The target is a Roadblock/LC7 domain-containing protein from Zoogloea.

Target sequence: MKPIDLCIGIAVREGGYEVATLEAGGAPASYGFPPSALGQAVLKVFLAGQERHLRLAVSGDAAMGCALSLGGGGDRDVYIVARRVADQAAELARYASRAP

Starting binder sequence: SDNQDRFVDLFVDAIFRVHRRRKRREGREVSEAEERRIKRVIRRLFKKYLEVFREYREVEEEEREGGDEREVERKKRRLERKGMRIYRKIMRQ

Predicted structure:
Amino acid sequence: MKPIDLCIGIAVREGGYEVATLEAGGAPASYGFPPSALGQAVLKVFLAGQERHLRLAVSGDAAMGCALSLGGGGDRDVYIVARRVADQAAELARYASRAP
Amino acid sequence: SDNQDRFVDLFVDAIFRVHRRRKRREGREVSEAEERRIKRVIRRLFKKYLEVFREYREVEEEEREGGDEREVERKKRRLERKGMRIYRKIMRQ
């Protein structure tokens, strides 16, 4: 009945984005994106192509701006996470998987 | 490398779904054969794109190790242009 969630962690850094995905029962997989418009464009297309409900956790200096940029479109829960709580993409993906 | 392959698969599938949705809005269905062709092209291009990301990370490491600021900036701009060309090819599918 309820679609399986796709949990995504995004660590926003001066040198770009670290992005991790986590499916139920799996290990996190992560990859880095440069800070340029190129990295943002690709990430937005990736998210736009998802059919599952997304749970996104975002952390970093510009996390609010990143979350706002990514928050439009689709069935999504977005969590802004303080860096002291989780600052690596894999940690953020796990945070998203457990958030209420 | 296993993580990269998984990410490539997820990314290719997501990009293809964006293209399929666009084509469906235009009244066009995508056959299974066309889907395979499109995904093959997107996969090849996205792997080239990931090479640009790897090169960019190497330049960032040079920067952290005290590399010449002008040279580092020149390399970054070149890589961003290269990556953008690949991105546009991916989106034209």

All structures and binding effects reported here are predictions; none come from measurements.

## Candidate 1

Q: What does p.Ala14Ile, in the binder's first helix, do to binding?

A: It greatly impairs predicted binding. Binder Ala14 rests against target Phe46 and Gly49, and with isoleucine there the complex can no longer be modelled reliably. The helices probably sit too close to admit a branched side chain. The starting design remains the parent sequence, the best design so far, on which the next candidate is built.

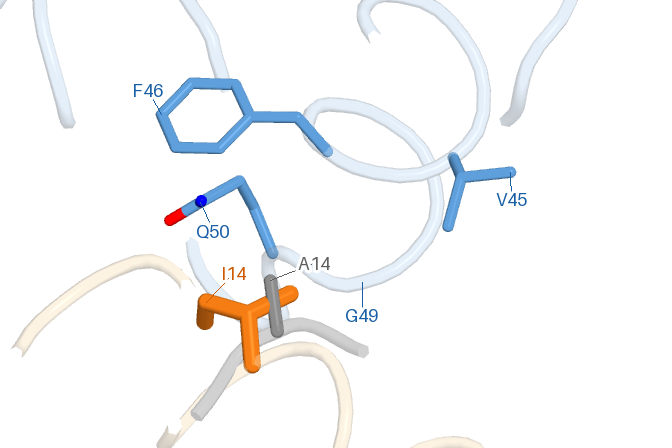
Binder p.Ala14Ile, with the old side chain in gray, the new one in orange, and target Val45, Phe46, Gly49 and Gln50 in blue. The close-ups each come from a single predicted structure, whose polar contacts are dashed; a bond that most other predictions lack is treated as absent in the text.

## Candidate 2

Q: What is the expected binding outcome of p.Leu10Met + p.Phe53Trp?

A: Probably unchanged binding. In the binder's first helix, Met10 settles against target Thr21 and Phe46, which leucine only grazes. In the second helix, Trp53 keeps target Phe33 and Pro34, adds Pro35 and hydrogen-bonds to the Gly32 backbone, but gives up Leu38. Binder Tyr56 also loses target Pro34. Gains and losses may cancel, and neither substitution is kept.

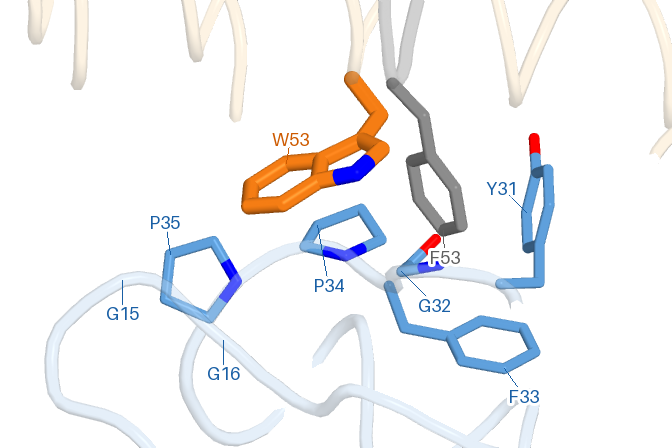
Binder p.Phe53Trp beside target Gly32, Phe33, Pro34 and Pro35.

## Candidate 3

Q: Would p.Arg21Met strengthen how the binder grips the target?

A: No, it weakens the predicted grip. Arg21, in the binder's first helix, donates a hydrogen bond to the backbone of target Ala48. Methionine's side chain has no donor and only brushes that residue, although this does not establish the lost bond as the cause. The parent sequence keeps arginine.

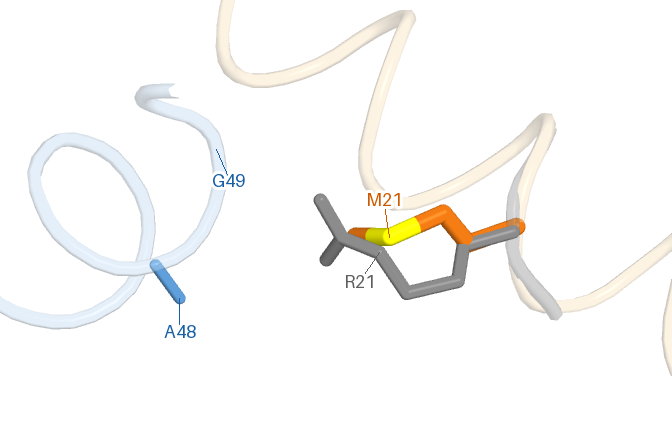
Binder p.Arg21Met near target Ala48 and Gly49.

## Candidate 4

Q: Is binding to the target preserved, improved, or reduced following p.Leu50Pro?

A: Sharply reduced, according to the prediction. Leu50, in the binder's second helix, lies against target Tyr31, while the proline variant finds no dependable placement on the target. Proline lacks the backbone hydrogen that helical bonding requires, so it probably distorts this helix. Leucine stays.

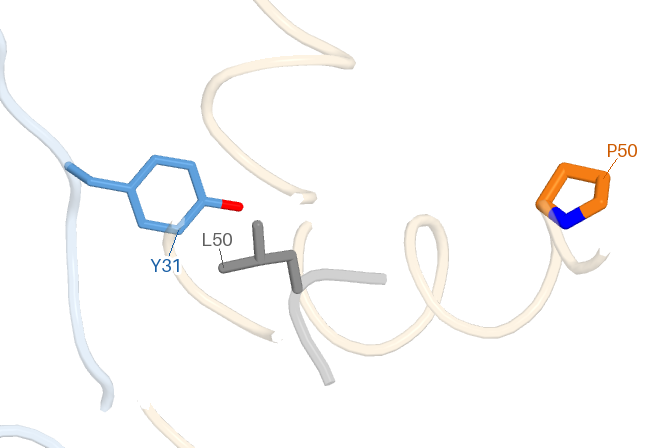
Binder p.Leu50Pro laid onto the parent sequence's pose, with target Tyr31.

## Candidate 5

Q: Does p.Val18Gln + p.Leu50Trp improve binding, or is it a liability?

A: It is a predicted liability. Binder Trp50 reaches target Phe33 as well as Tyr31, but Gln18, in the binder's first helix, loses valine's contact with target Ala48. Nearby, the salt bridge to target Glu51 passes from binder Arg20 to Arg17, binder Arg21 loses its hydrogen bond, and packing on target Phe46 rearranges. Polar glutamine may suit this nonpolar spot poorly, or bulky tryptophan may shift the binder. Their effects cannot be separated, and both are dropped.

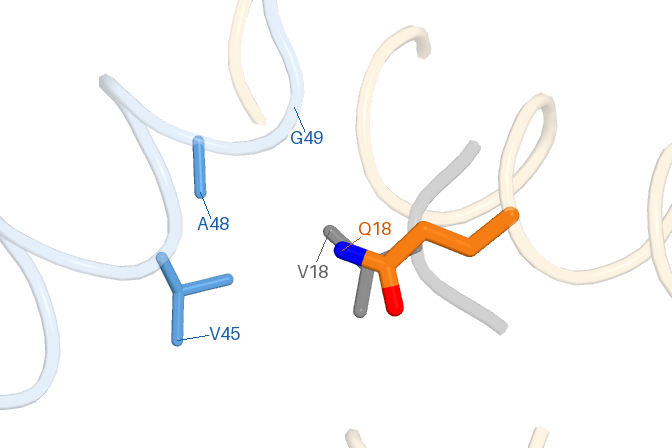
Binder p.Val18Gln with target Val45, Ala48 and Gly49.

## Candidate 6

Q: What does p.Phe11Ile + p.Ile38Leu do to binding?

A: It enhances predicted binding. In the binder's first helix, Ile11 retains target Val42 and Phe46 but no longer reaches Phe33. Binder Leu10 gains target Tyr31, while binder Phe53 loses target Phe33. Binder position 38, in the second helix, has no lasting target contact before or after. A smaller hydrophobic residue at 11 may seat the helix better, though neither substitution is tested alone. Both enter the parent sequence.

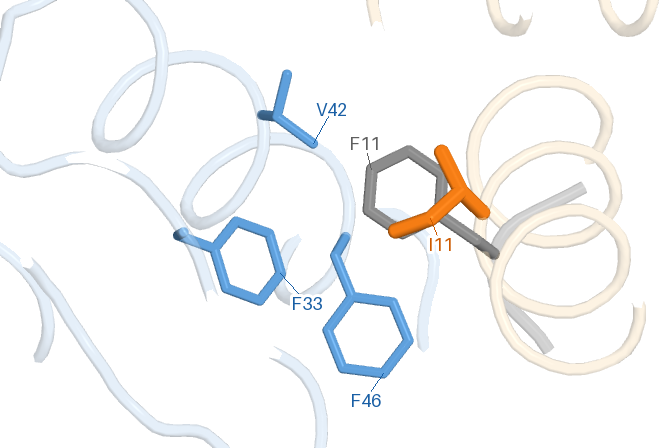
Binder p.Phe11Ile with target Phe33, Val42 and Phe46.

## Candidate 7

Q: What is the expected binding outcome of p.Leu10Met on its own?

A: Probably unchanged binding. Binder Leu10 leans on target Tyr31, whereas the more flexible methionine meets target Thr21 and Phe46. This looks like an even trade of one packing surface for another, and the parent sequence retains leucine.

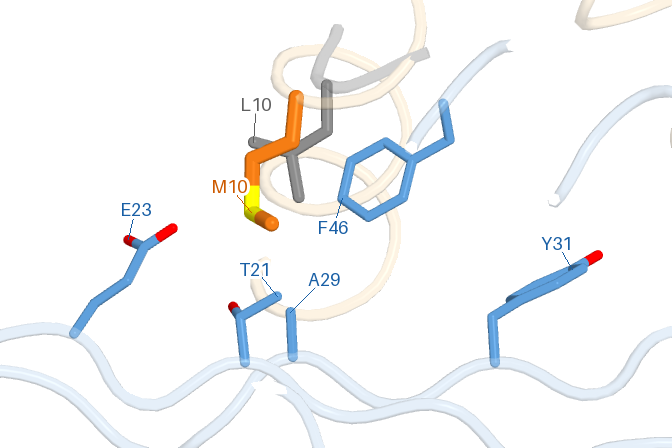
Binder p.Leu10Met among target Thr21, Tyr31 and Phe46.

## Candidate 8

Q: Would p.Arg57Phe strengthen how the binder grips the target?

A: Yes, it strengthens modelled binding. Arg57, in the binder's second helix, only skims the target, while phenylalanine packs against target Phe33 and Pro34, where a strand runs into a loop. An aromatic ring probably suits these nonpolar rings better than a charged group does. Binder Val18, Val52 and Phe53 also gain contacts with target Val45, Leu38 and Phe33, respectively. The substitution is carried forward.

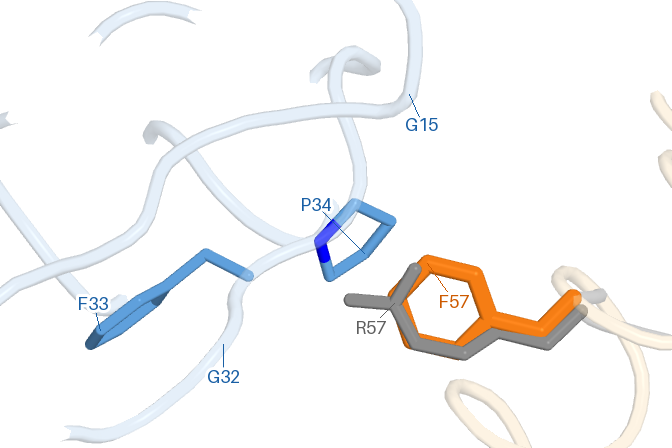
Binder p.Arg57Phe beside target Gly15, Gly32, Phe33 and Pro34.

## Candidate 9

Q: Is binding preserved, improved, or reduced following p.Tyr56Phe?

A: Preserved, in the prediction. At this position in the binder's second helix, either ring contacts target Pro34, Pro35, Ser36 and Leu38. The ring appears to do the work, with little help from tyrosine's hydroxyl. The parent sequence is unchanged.

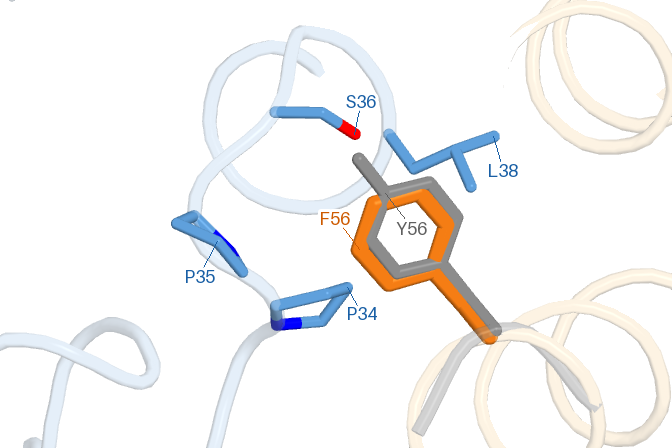
Binder p.Tyr56Phe with target Pro34, Pro35, Ser36 and Leu38.

## Candidate 10

Q: Does p.Phe53Trp on its own improve binding, or is it a liability?

A: It improves predicted binding and joins the parent sequence. Binder Trp53 keeps phenylalanine's contacts with target Phe33, Pro34, Leu38 and Val42, loses Gly39, and adds a hydrogen bond to the Leu38 backbone. Its indole offers both a broad nonpolar face and an NH donor, which plausibly explains the gain. In candidate 2 the same residue sits differently and misses target Leu38, so its benefit seems to depend on the surrounding binder sequence.

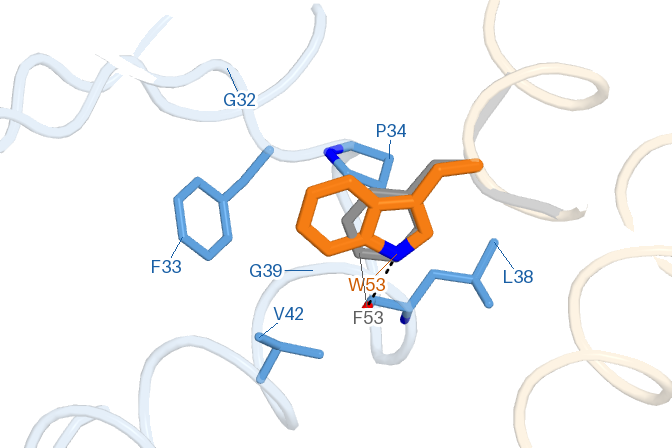
Binder p.Phe53Trp among target Phe33, Pro34, Leu38, Gly39 and Val42.

## Candidate 11

Q: What does p.Glu29Ser + p.Trp53Tyr do to binding?

A: It severely impairs computed binding. Binder Tyr53 holds only target Pro34, giving up Phe33, Leu38, Val42 and the backbone hydrogen bond. Binder Tyr56 and Phe57 lose contacts too. Position 29, in a binder loop, engages the target in neither form, so the smaller ring and polar tip at 53 are the likelier cause, though not an isolated one. Neither substitution is kept.

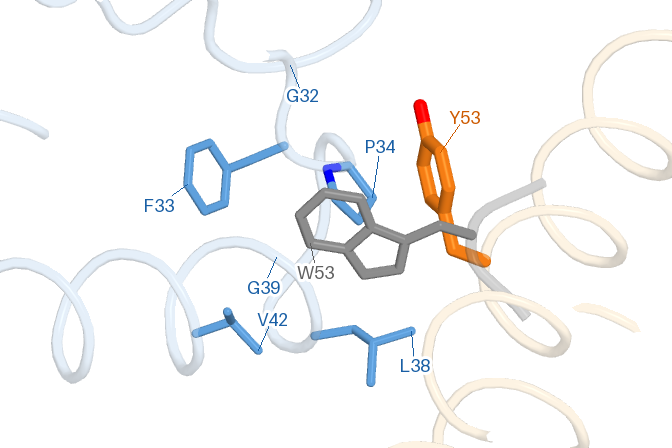
Binder p.Trp53Tyr with target Phe33, Pro34, Leu38 and Val42.

## Candidate 12

Q: What is the expected binding outcome of p.Arg17Asn?

A: Probably little change. Like arginine, asparagine at this position in the binder's first helix hydrogen-bonds to the backbone of target Gly49 and lies against Gly49 and Glu51. Arginine's length and charge therefore seem dispensable, but with no gain from the swap, the parent sequence stands.

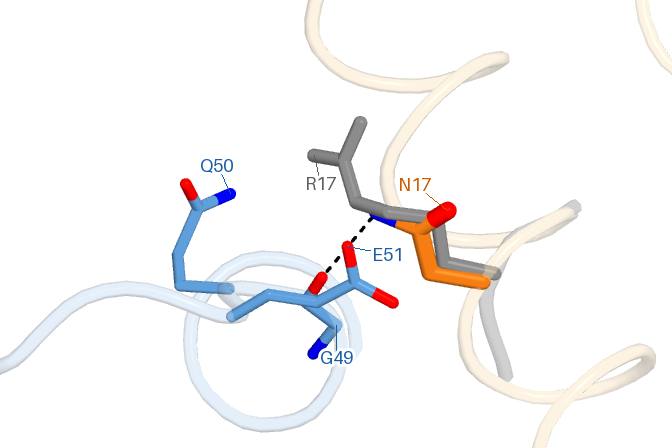
Binder p.Arg17Asn near target Gly49, Gln50 and Glu51.

## Candidate 13

Q: Would p.Trp53Met + p.Met91Val tighten the binder's grip?

A: No, the predicted grip is much weaker. Binder Met53 still touches target Phe33 and Pro34 but loses Leu38, Val42 and the hydrogen bond. In the binder's third helix, Val91 lacks methionine's contact with target Val45, and binder Glu80 loses a hydrogen bond to target Ser36. Both smaller side chains probably leave the target helix less covered, and either could contribute. Both are discarded.

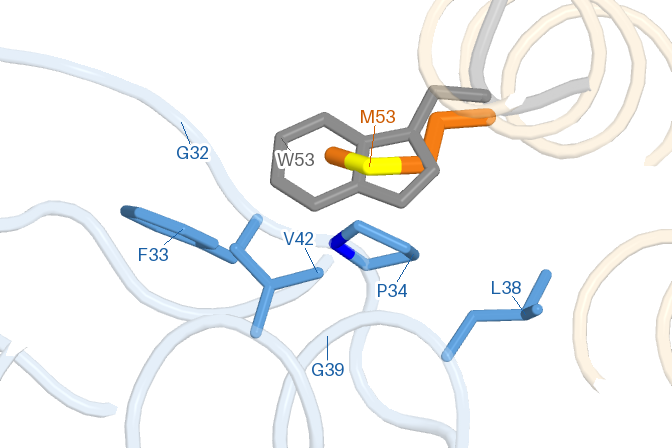
Binder p.Trp53Met with target Phe33, Pro34, Leu38 and Val42.

## Candidate 14

Q: Is binding preserved, improved, or reduced following p.Ile15Tyr + p.Met84Ile?

A: Predicted binding is greatly reduced. In the parent sequence, Ile15 of the first helix meets target Val45, and Met84 of the third meets target Ala37. The variant yields no trustworthy bound arrangement, so contacts cannot show which substitution matters. Tyrosine may be too bulky, or branched isoleucine may fit poorly in place of flexible methionine. Neither is carried forward.

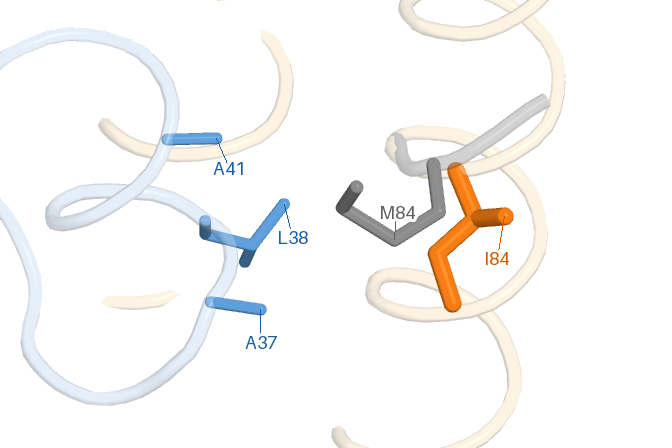
Binder p.Met84Ile laid onto the parent sequence's pose, with target Ala37, Leu38 and Ala41.

## Candidate 15

Q: Does p.Phe7Tyr improve binding, or is it a liability?

A: It is a liability for modelled binding. Either ring at this position in the binder's first helix sits against target Tyr31 and Phe33. Elsewhere, target Val45 loses binder Val18 and gains binder Tyr87. These contacts do not clearly explain the decline, though partly burying a hydroxyl could carry a cost. Phenylalanine stays.

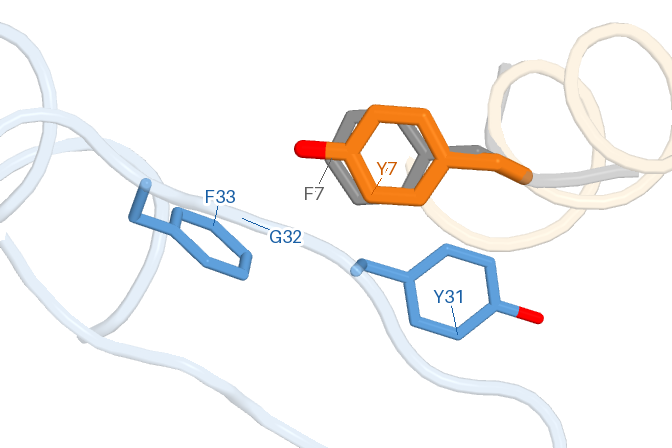
Binder p.Phe7Tyr beside target Tyr31, Gly32 and Phe33.

## Candidate 16

Q: What does p.Arg17Met do to binding?

A: It leaves predicted binding about the same. Binder Met17 lies along target Gly49 and Glu51, as arginine does, but without the hydrogen bond to the Gly49 backbone. That bond apparently adds little, perhaps because water can replace it. The parent sequence keeps arginine.

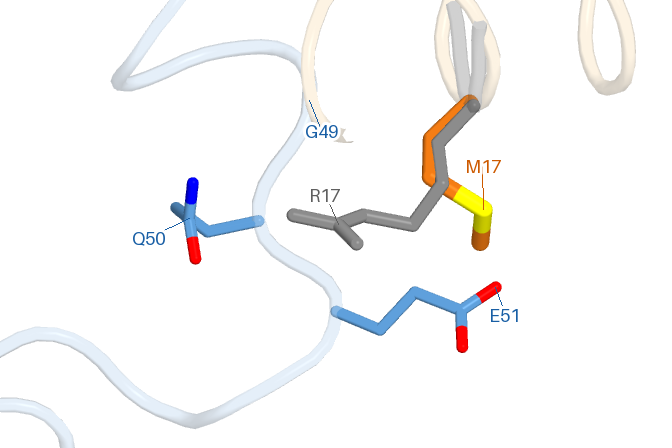
Binder p.Arg17Met near target Gly49, Gln50 and Glu51.

## Candidate 17

Q: What is the expected binding outcome of p.Ala14Arg + p.Arg17Pro?

A: Probably greatly diminished binding. In the parent sequence, Ala14 faces target Phe46 and Gly49, and Arg17 meets target Gly49 and Glu51. The variant cannot be placed on the target with confidence. Arginine at 14 may crowd the interface, as isoleucine seems to, while proline may disrupt the binder's first helix. Either could suffice, and both are dropped.

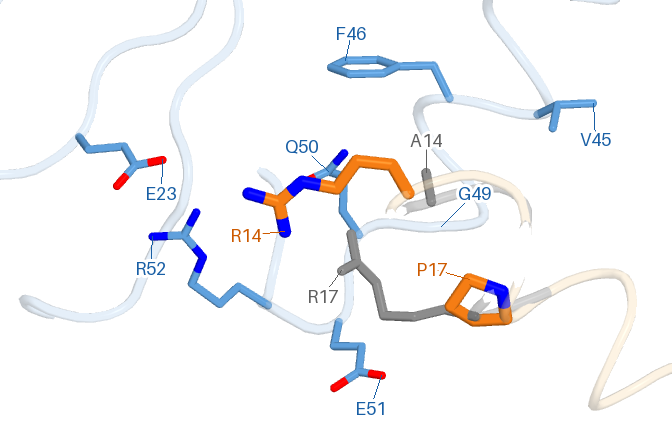
Binder p.Ala14Arg + p.Arg17Pro with target Val45, Phe46, Gly49 and Glu51.

## Candidate 18

Q: Would p.Tyr49Arg strengthen the binder's hold on the target?

A: No, the computed hold is far weaker. In the binder's second helix, Arg49 reproduces tyrosine's contacts with target Leu38 and Val42, including the hydrogen bond to the Leu38 backbone. However, binder Leu10, Ile11 and Ile15 lose target Tyr31, Val42 and Val45, respectively, while the third helix gains contacts. A charge on this hydrophobic surface may be costly to bury and may tilt the binder. Tyrosine is retained.

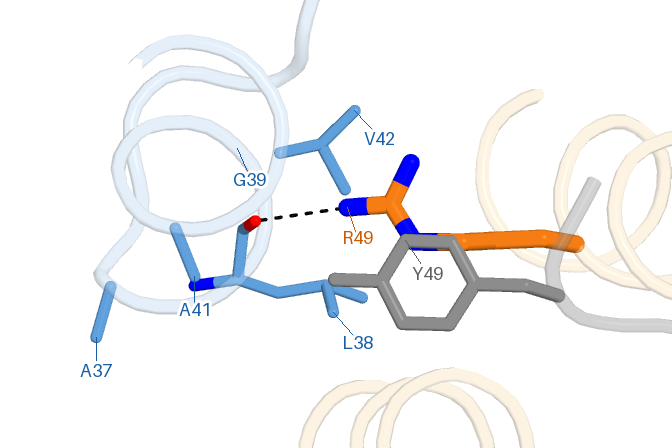
Binder p.Tyr49Arg with target Leu38, Ala41 and Val42.

## Candidate 19

Q: Is binding preserved, improved, or reduced following p.Arg21His?

A: It is predicted to be preserved. Binder His21 loses the hydrogen bond to target Ala48 and makes no persistent target contact. The bond thus appears dispensable, and the contacts leave unexplained why methionine fares worse at this position. The parent sequence stays as it is.

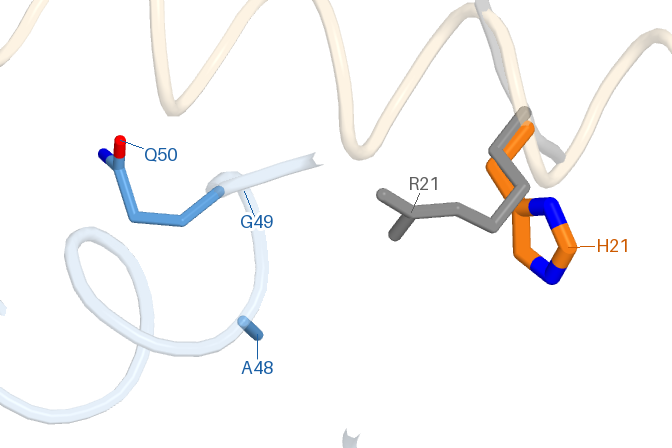
Binder p.Arg21His near target Ala48, Gly49 and Gln50.

## The resulting design

The best design carries p.Phe11Ile + p.Ile38Leu + p.Phe53Trp + p.Arg57Phe. Its predicted binding is far better than that of the starting design, and its interface is modelled with confidence.

Final binder sequence: SDNQDRFVDLIVDAIFRVHRRRKRREGREVSEAEERRLKRVIRRLFKKYLEVWREYFEVEEEEREGGDEREVERKKRRLERKGMRIYRKIMRQ

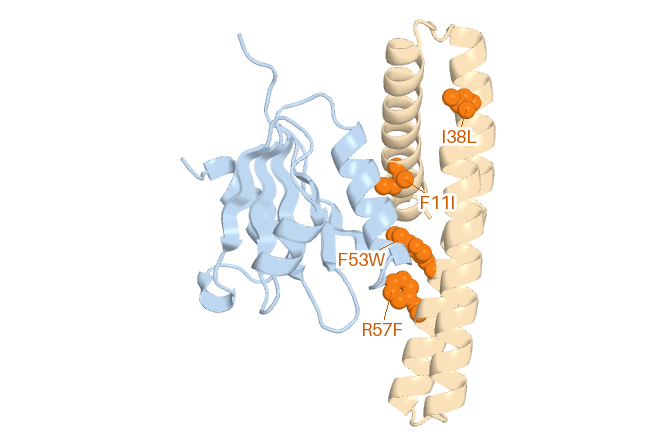
The whole final complex, with the target in pale blue, the binder in pale orange, and the side chains that differ from the start as orange spheres.

## What this target wants from a binder

The predictions favor hydrophobic coverage of target Tyr31, Phe33 and Pro34, continuing along the helix face formed by Leu38, Val42, Val45 and Phe46. The binder's second helix supplies much of it through aromatic residues: tyrosine at 49, tryptophan at 53, tyrosine or phenylalanine at 56, and phenylalanine at 57. Tryptophan is favored in a setting where it spans target Phe33 to Val42 and hydrogen-bonds to the Leu38 backbone.

On the binder's first helix, the predictions favor phenylalanine at 7 and a small alanine at 14. Isoleucine at 11 is favored together with leucine at binder position 38. Nonpolar residues at binder positions 15, 18 and 91 cover target Val45, though the evidence for them comes only from paired substitutions. There is more latitude at binder position 10 (leucine or methionine), 17 (arginine, asparagine or methionine) and 21 (arginine or histidine).

In the binder, the predictions argue against extra bulk at 14, proline within the contacting helices, arginine at 49, tyrosine at 7, methionine at 21, and probably tyrosine or methionine at 53.